The target is a DUF3299 domain-containing protein from Cytophagia: MKKILIILMFITATGFVQAQNPDEKDGVKMRGIQVWRTLADVKYEIQKDEYGDLYVPVFGEKIEDLRDQVVEVEGYIIPSDYTFVYDYLILSLLPISECFFCGSGGPETVMEVHLKEGEKYKYNTKRLKFRGKLKLNADNPDKLMYQLVDGEFLGLSDDSY

The starting binder is a 63-residue minibinder: MSKESRKELQELFREVTKVIKEIVERESEEAKEEFKQIVKSAKNGNYIKYLLIALEFFMFQRQ

Predicted structure:
């Protein structure tokens, strides 16, 4: 009993050493595909008024933990006439041929990105990476459910995952 | 949201949906089906921004 407990403590202590910290050094709460996987845990409540039904997003607990946190998000730019003119873009989890705007995926698979003042990006059809503060929106019809604000362009995603 | 804004948003949603439907009616059956899926996901004024982006993307692809 006593010797077995010491062995278990030793094993767990040796497993603890190094894996924890690289992502948190930058103040980045979450990176990569895990951001989109977390954002997928949203439900919709129907609220009725005299003008019809409202579909109000209800964000899961892990999504709420990302509210106002800095994340790094990887995705595809949805092109429009305005995408190339402003510090604003639409970022999609899914490639253009399979995205929400081609009838696939849900509204939780896209977000607005507002770049910080003076920040520039290079348009590319490949998967790109952005860093910024995540905003959640349940009730403003002029915005998507998800925005990345104070955005920074980080270049191409690492295809190796 | 104010009551006036809520009414205006639903009117805008209806008008935008009508315009896109008229455009898509001249397109392939695939385009019609794609639009139906987008409208299902943007069921009311809370998602009007999604529908407007979808329209801009649709128009961009068909210039």
């Amino acid at each position: 009993m006593k010797k077995i407990l010491i062995i278990l403590m030793f094993i767990t202590a040796t497993g603890f050493v190094q894996a924890q910290n690289p992502d948190e050094k930058d103040g980045v709460k979450m990176r990569g595909i895990q951001v989109w996987r977390t954002l997928a845990d949203v439900k919709y409540e129907i609220q009725k008024d005299e003008y019809g039904d409202l579909y109000v997003p209800v964000f899961g607990e892990k999504i709420e933990d990302l509210r106002d946190q800095v994340v790094e998000v990887e995705g595809y730019i949805i092109p429009s006439d305005y995408t190339f003119v402003y510090d604003y873009l639409i970022l999609s989890l899914l490639p253009i041929s399979e995205c929400f705007f081609c009838g696939s995926g849900g509204p939780e698979t896209v977000m607005e990105v507002h770049l910080k003042e003076g920040e520039k990006y290079k348009y590319n059809t490949k998967r790109l990476k952005f860093r910024g503060k995540l905003k959640l929106n349940a009730d403003n019809p002029d915005k998507l459910m998800y925005q990345l604000v104070d955005g920074e362009f980080l270049g191409l995603s690492d295809d190796s995952y | 949201m104010s009551k006036e804004s809520r009414k205006e948003l639903q009117e805008l949603f209806r008008e935008v949906t009508k315009v896109i439907k008229e455009i898509v009616e001249r397109e392939s059956e695939e385009a019609k089906e794609e639009f139906k899926q987008i409208v299902k996901s943007a069921k009311n004024g809370n998602y009007i921004k999604y529908l407007l982006i979808a329209l801009e993307f649709f128009m961009f692809q068909r210039q």

The binder's third helix lies along a largely hydrophobic site that includes target Ile78, Phe100, Phe101, Pro107 and Leu144. All structures and outcomes here are computed, and none has been checked by experiment.

Each variant modifies the best design so far, the incumbent. Changed residues belong to the binder, and the partners they touch belong to the target.

## Variant 1

Is complex formation favoured by Asn46→Phe + Ile48→Trp + Tyr50→Met + Ala54→Trp? These helix 3 residues touch, respectively, target Leu54, Pro141, a patch around Pro107, and Phe101.

It is predicted to be strongly disfavoured, with no reliable placement. Three bulkier side chains may crowd the site, and methionine lacks tyrosine's hydrogen-bonding hydroxyl.

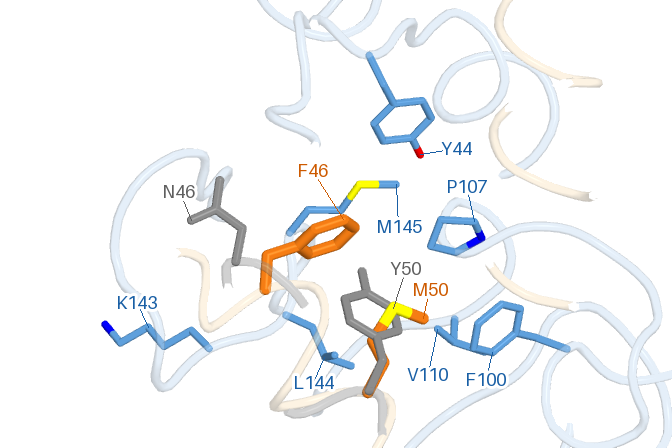
Tyr50→Met and Asn46→Phe near target Phe100, Pro107 and Met145, with old side chains gray, new ones orange and target residues blue. Each close-up shows one of several predicted models, with close polar atoms joined by dashes; a bond that most other predictions lack is treated as absent in the text.

## Variant 2

Phe13, Thr17 (helix 1) and Lys32 (helix 2) make no lasting target contact. Does Phe13→Leu + Thr17→Ile + Lys32→Ile leave the binder with less affinity?

No, it is predicted to hold far more, and this becomes the incumbent. Leu13 meets target Phe100 and Pro107, and Ile17 meets Phe100 and Phe101, while Ile32 stays clear. The aliphatic pair probably lets helix 1 help bury this aromatic patch.

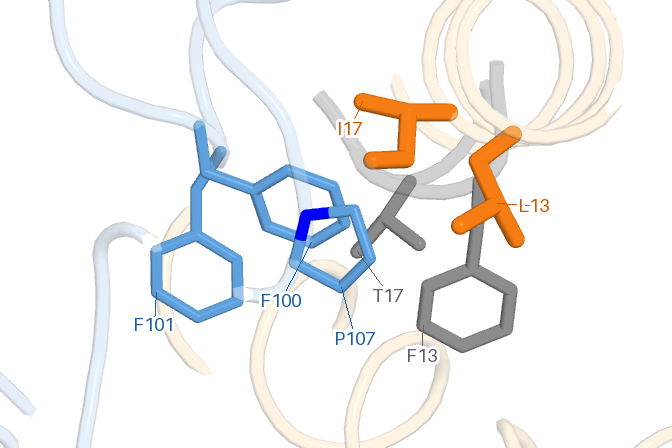
Phe13→Leu and Thr17→Ile beside target Phe100, Phe101 and Pro107, with the old binder overlaid on the new pose.

## Variant 3

Does Arg6→Lys + Leu9→Phe + Leu13→Ala + Lys43→Glu reduce affinity? Binder Arg6 bonds to the backbone of target Ala40 and Val42 and pairs with Glu108. Leu9 touches Tyr44 and Tyr55, Leu13 the aromatic patch, and Lys43 Tyr51.

Yes, predicted affinity falls sharply. Phe9 gains Pro107, but Lys6 loses Val42 and Glu108, Ala13 loses Pro107, and Glu43 disengages. Helix 1's grip probably suffers.

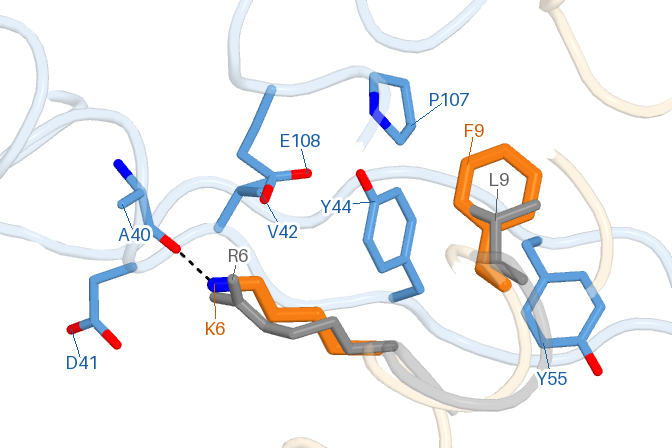
Arg6→Lys and Leu9→Phe near target Ala40, Val42, Tyr44 and Glu108.

## Variant 4

Would Glu8→Arg + Leu12→Gln + Lys49→Arg + Phe60→Met disrupt binding? Glu8 hydrogen-bonds to target Tyr55, which Leu12 grazes. Lys49 pairs with Glu112 and lies along residues 141–144, and Phe60 covers Pro79, Ser80 and Phe84.

No, modelled binding looks undisturbed, and the incumbent stays. Arg49 keeps lysine's contacts and adds a bond to Tyr88, Gln12 touches Tyr55, Arg8 loses its hydrogen bond, and Met60 loses Pro79. Gains and losses may cancel.

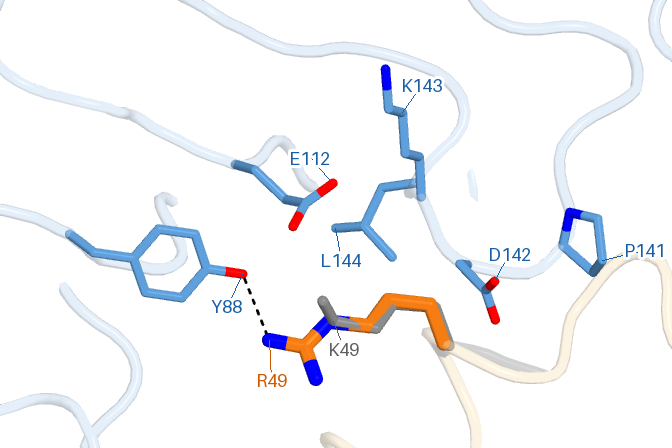
Lys49→Arg beside target Tyr88, Glu112 and Leu144.

## Variant 5

In the model, does Arg6→Leu + Leu9→Phe + Tyr47→Trp + Phe60→Tyr tighten or loosen the complex? Tyr47 touches target Tyr55 and Pro107, while the others hold the contacts just described.

It loosens the modelled complex. Trp47 adds Tyr44, Pro57 and Met145, but Tyr60 loses Phe84, and nonpolar Leu6 forfeits arginine's hydrogen bonds and salt bridge. Extra packing apparently cannot compensate.

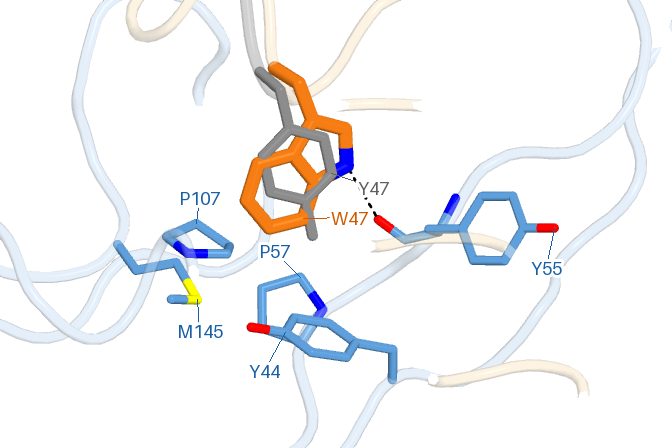
Tyr47→Trp among target Tyr44, Tyr55, Pro57, Pro107 and Met145.

## Variant 6

Is complex formation favoured by Leu9→Val + Lys49→His + Tyr50→Val + Phe57→Tyr? Leu9 touches target Tyr44 and Tyr55, Lys49 pairs with Glu112, Tyr50 bonds to the Pro107 and Met145 backbone, and Phe57 nestles among Ile78, Ile96 and Phe101.

The prediction strongly disfavours it and finds no dependable arrangement. Valine presumably cannot span Tyr50's site, and Tyr57 brings a hydroxyl into greasy surroundings.

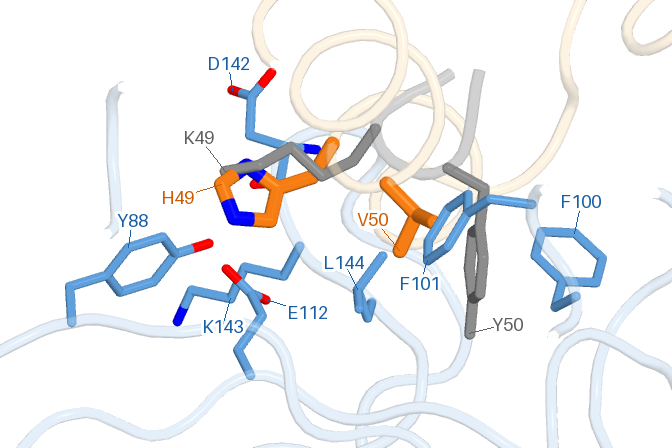
Lys49→His and Tyr50→Val overlaid on the earlier pose, near target Phe100, Glu112 and Leu144.

## Variant 7

Does the Ser2→Tyr + Glu8→Pro + Asn46→Gly + Phe58→Met variant retain less affinity? These residues respectively touch target Lys43, bond to Tyr55, bond to the Ala138 backbone, and brush Phe101.

Yes, it is predicted to retain less. Tyr2 and Pro8 lose contact, Gly46 only skims Pro141, and Met58 remains marginal. Proline and glycine may also unsettle their helices.

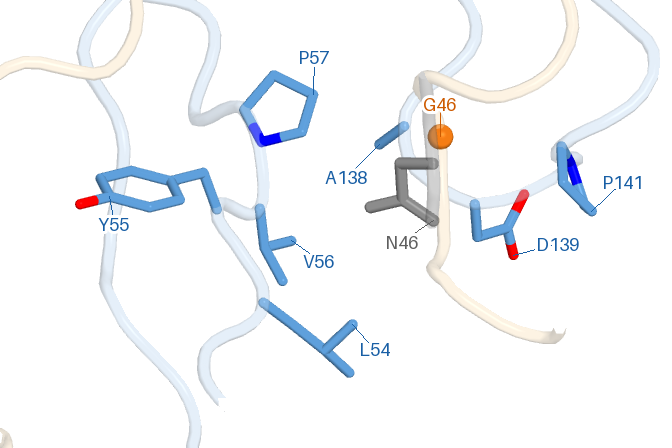
Asn46→Gly near target Tyr55, Ala138 and Pro141.

## Variant 8

Does Arg6→Val + Tyr47→Val + Ala54→Val + Phe58→Tyr reduce affinity? Arg6 holds its polar network, Tyr47 bonds to target Tyr55's backbone, and Ala54 and, faintly, Phe58 touch Phe101.

Yes, computed affinity drops steeply. Val54 adds Phe100 and Tyr58 bonds to Phe101's backbone, but Val6 keeps only Tyr44 and Val47 loses contact. Both seem too short to replace the originals.

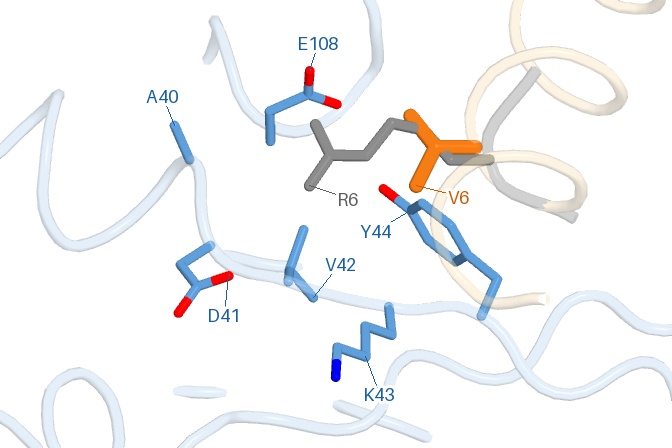
Arg6→Val near target Ala40, Val42, Tyr44 and Glu108.

## Variant 9

Would Ser5→Ala + Leu12→Ile + Lys43→Arg + Ile53→Val disrupt binding? Ser5 sits against target Tyr44, Ile46 and Tyr55, and Leu12 grazes Tyr55. Binder Lys43 touches Tyr51, and Ile53 touches Ile90, Phe101 and Leu144.

No, it enhances predicted binding and becomes the incumbent. Ala5 keeps serine's partners, Ile12 settles on Tyr55, and Arg43 hydrogen-bonds to Tyr51, though Val53 loses Leu144. Alanine plausibly suits both the helix and its hydrophobic neighbours, but no single change can claim the gain.

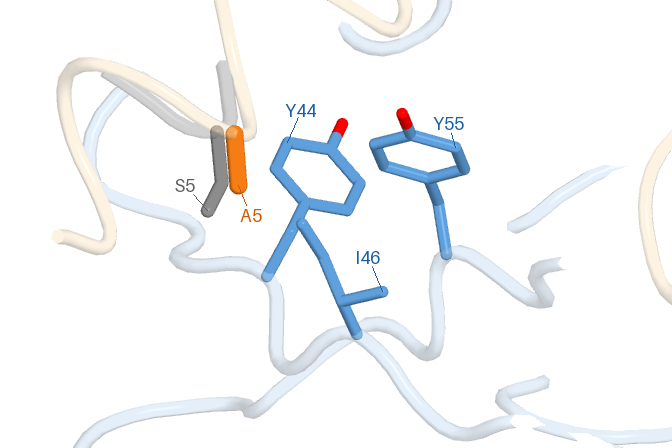
Ser5→Ala against target Tyr44, Ile46 and Tyr55.

## Variant 10

Does Ala5→Val + Tyr50→Leu + Ala54→Ser + Phe60→Tyr tighten or loosen the modelled complex? The old residues rest on target Tyr44, Pro107, Phe101 and Phe84, respectively, among others.

It loosens it in the model. Val5, Ser54 and Tyr60 keep their partners. Leu50 gains Phe101 but loses Val110 and both backbone hydrogen bonds, suggesting that hydrophobicity alone is insufficient there.

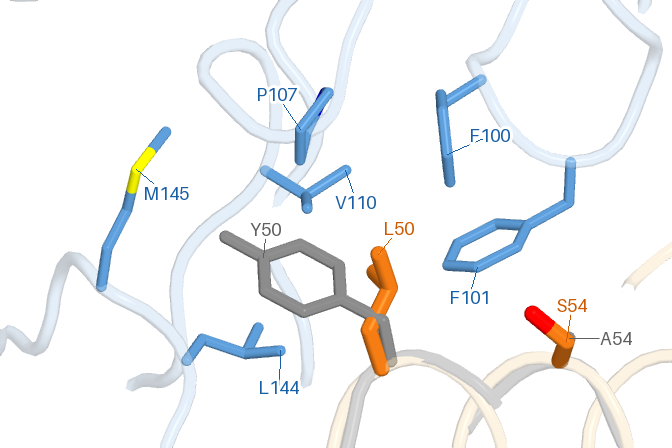
Tyr50→Leu and Ala54→Ser near target Phe100, Phe101, Pro107 and Val110.

## Variant 11

Is complex formation favoured by Gln10→Arg + Tyr47→Glu + Lys49→Glu + Val53→Ala? Gln10 bonds to target Gly105's backbone, Tyr47 holds Tyr55, Lys49 lies along residues 141–144, and Val53 touches Ile90 and Phe101.

It is heavily disfavoured in the prediction, which yields no credible complex. Glu49 may be repelled by target Glu112 and Asp142, while Glu47 and Ala53 remove hydrophobic bulk.

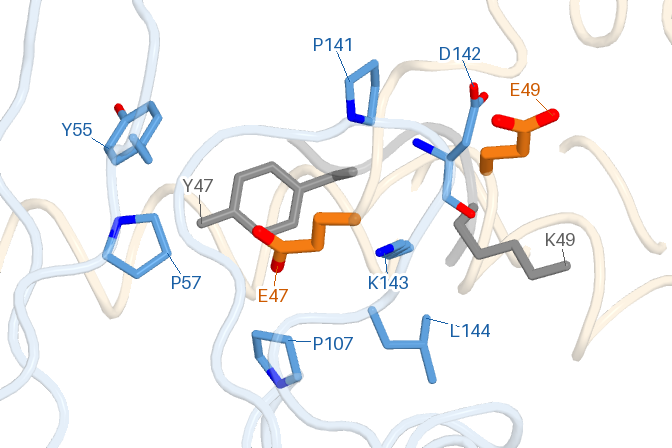
Lys49→Glu and Tyr47→Glu overlaid on the earlier pose, near target Tyr55, Asp142 and Leu144.

## Variant 12

Does Ser2→Asn + Ala54→Ile + Gln63→Met leave less affinity? Ser2 bonds to target Tyr44's backbone, Ala54 touches Phe101, and terminal Gln63 bonds to Asp81.

Yes, predicted affinity is lower. Both hydrogen bonds vanish. Ile54 adds Phe100, but its bulk may shift the helix, since binder Phe57 loses Pro79.

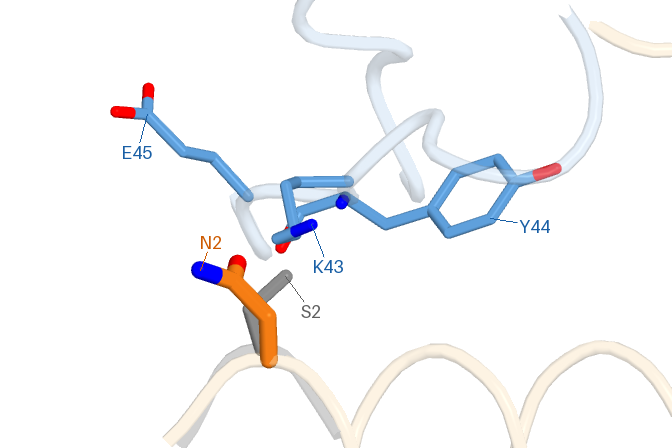
Ser2→Asn beside target Lys43, Tyr44 and Glu45.

## Variant 13

Does Arg6→Lys + Phe57→Leu + Phe58→Ile reduce affinity? Arg6 binds target Ala40, Val42 and Glu108, Phe57 fills its hydrophobic pocket, and Phe58 brushes Phe101.

Yes, affinity is expected to decrease. Lys6 keeps the salt bridge but loses Val42, and Ile58 stays peripheral. Leu57 loses Ile96, Phe101 and Cys102, probably leaving the pocket underfilled.

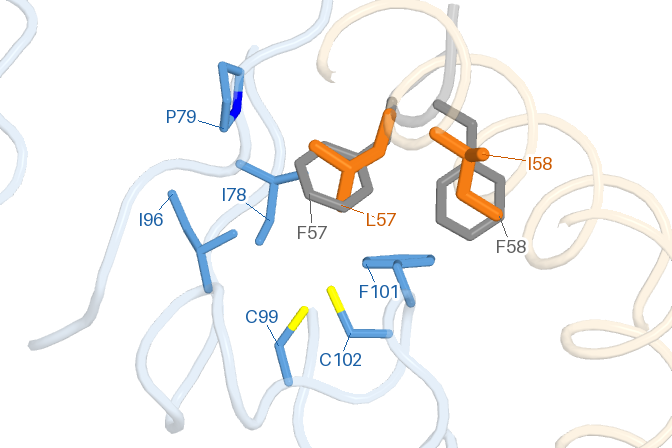
Phe57→Leu and Phe58→Ile near target Ile78, Pro79, Ile96 and Phe101.

## Variant 14

Would Glu4→Ser + Asn44→Leu + Asn46→Val + Glu56→Asp disrupt binding? Glu4 has no lasting partner, Asn44 skims target Asp53 and Leu54, Asn46 bonds to Tyr55's backbone, and Glu56 touches Tyr82.

No, predicted binding improves, giving a new incumbent. Val46 meets Pro57, Leu144 and Met145, while the other three barely alter their contacts. Binder Tyr47 and Tyr50 also gain partners, so a compact hydrophobe at 46 may seat helix 3 better.

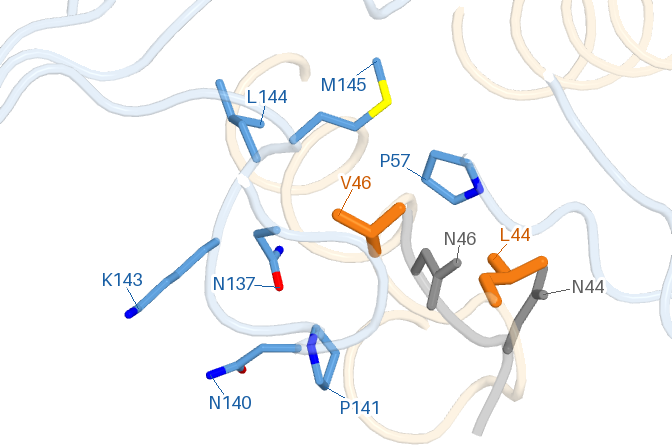
Asn46→Val and Asn44→Leu near target Pro57, Leu144 and Met145.

## Variant 15

In the model, does Ala5→Lys + Arg43→Met + Lys49→Met + Tyr50→Lys tighten or loosen the complex? These residues lie against target Tyr44, Tyr51, Asp142 and Pro107, respectively, among others.

It loosens the modelled complex drastically, leaving no trustworthy pose. Lysines at 5 and 50 would place charges against hydrophobic surfaces, a likely penalty.

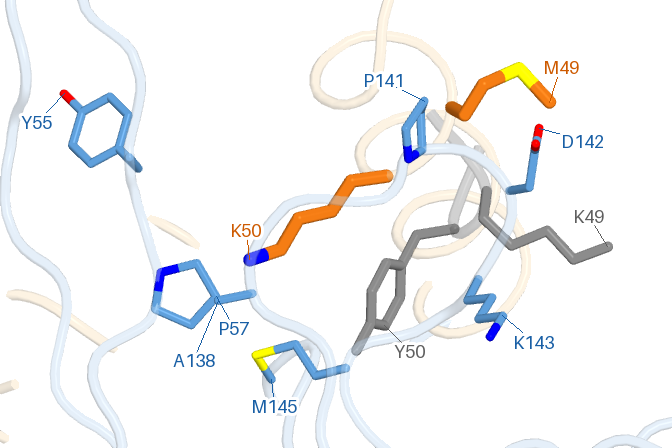
Tyr50→Lys and Lys49→Met overlaid on the earlier pose, near target Tyr55, Asp142 and Met145.

## Variant 16

Is complex formation favoured by Ala5→Leu + Glu8→His + Leu13→Gln + Lys49→Met? Ala5 and Glu8 touch target Tyr55, Leu13 covers Phe100 and Pro107, and Lys49 follows residues 141–144.

It is predicted to be strongly disfavoured, with no settled placement. Leu5 may be too large, Gln13 too polar, and Met49 may miss the charge that suits acidic neighbours.

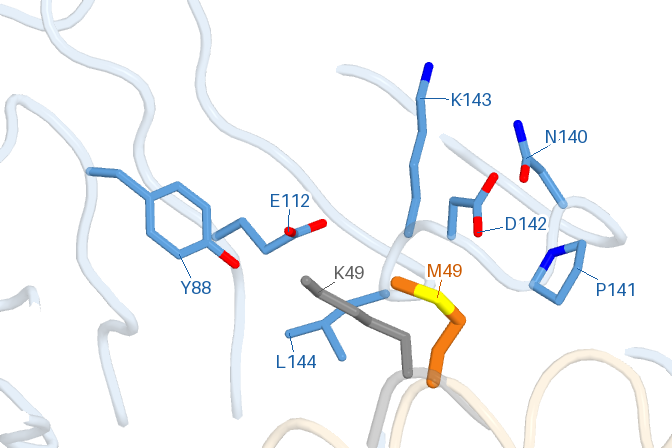
Lys49→Met overlaid on the earlier pose, near target Tyr88, Glu112 and Asp142.

## The resulting design

The best design is variant 14, which also carries the changes of variants 2 and 9. Its interface is confidently modelled, and it is predicted to bind far better than the start: MSKSARKELQEILREVIKVIKEIVERESEEAIEEFKQIVKSARLGVYIKYLLVALDFFMFQRQ

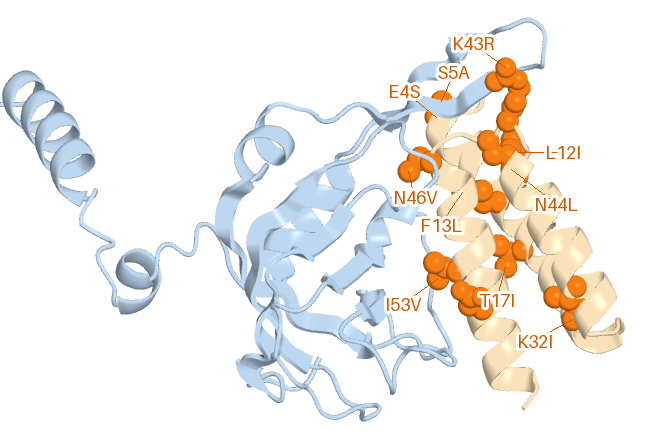
The final complex, with the target pale blue, the binder pale orange, and side chains that differ from the start as orange spheres.

## What this target wants

Because changes came in groups, individual preferences are inferences. On binder helix 3, the predictions favour Tyr50 for packing and hydrogen bonding around target Pro107 and Met145, Phe57 in the pocket by Ile78 and Phe101, and Tyr47 against Tyr55. They also favour lysine or arginine at 49, compact hydrophobes at 46 and 53, and alanine at 54.

On helix 1, they favour a small residue at 5, arginine at 6 to reach target Glu108 and the nearby backbone, and aliphatic residues at 13 and 17 over Phe100.

They argue against replacing Arg6 or Tyr50, shrinking Tyr47 or Phe57, removing the positive charge at 49, and putting charges against the hydrophobic patches. Gaining a contact in one place often fails to repay the loss of such an anchor.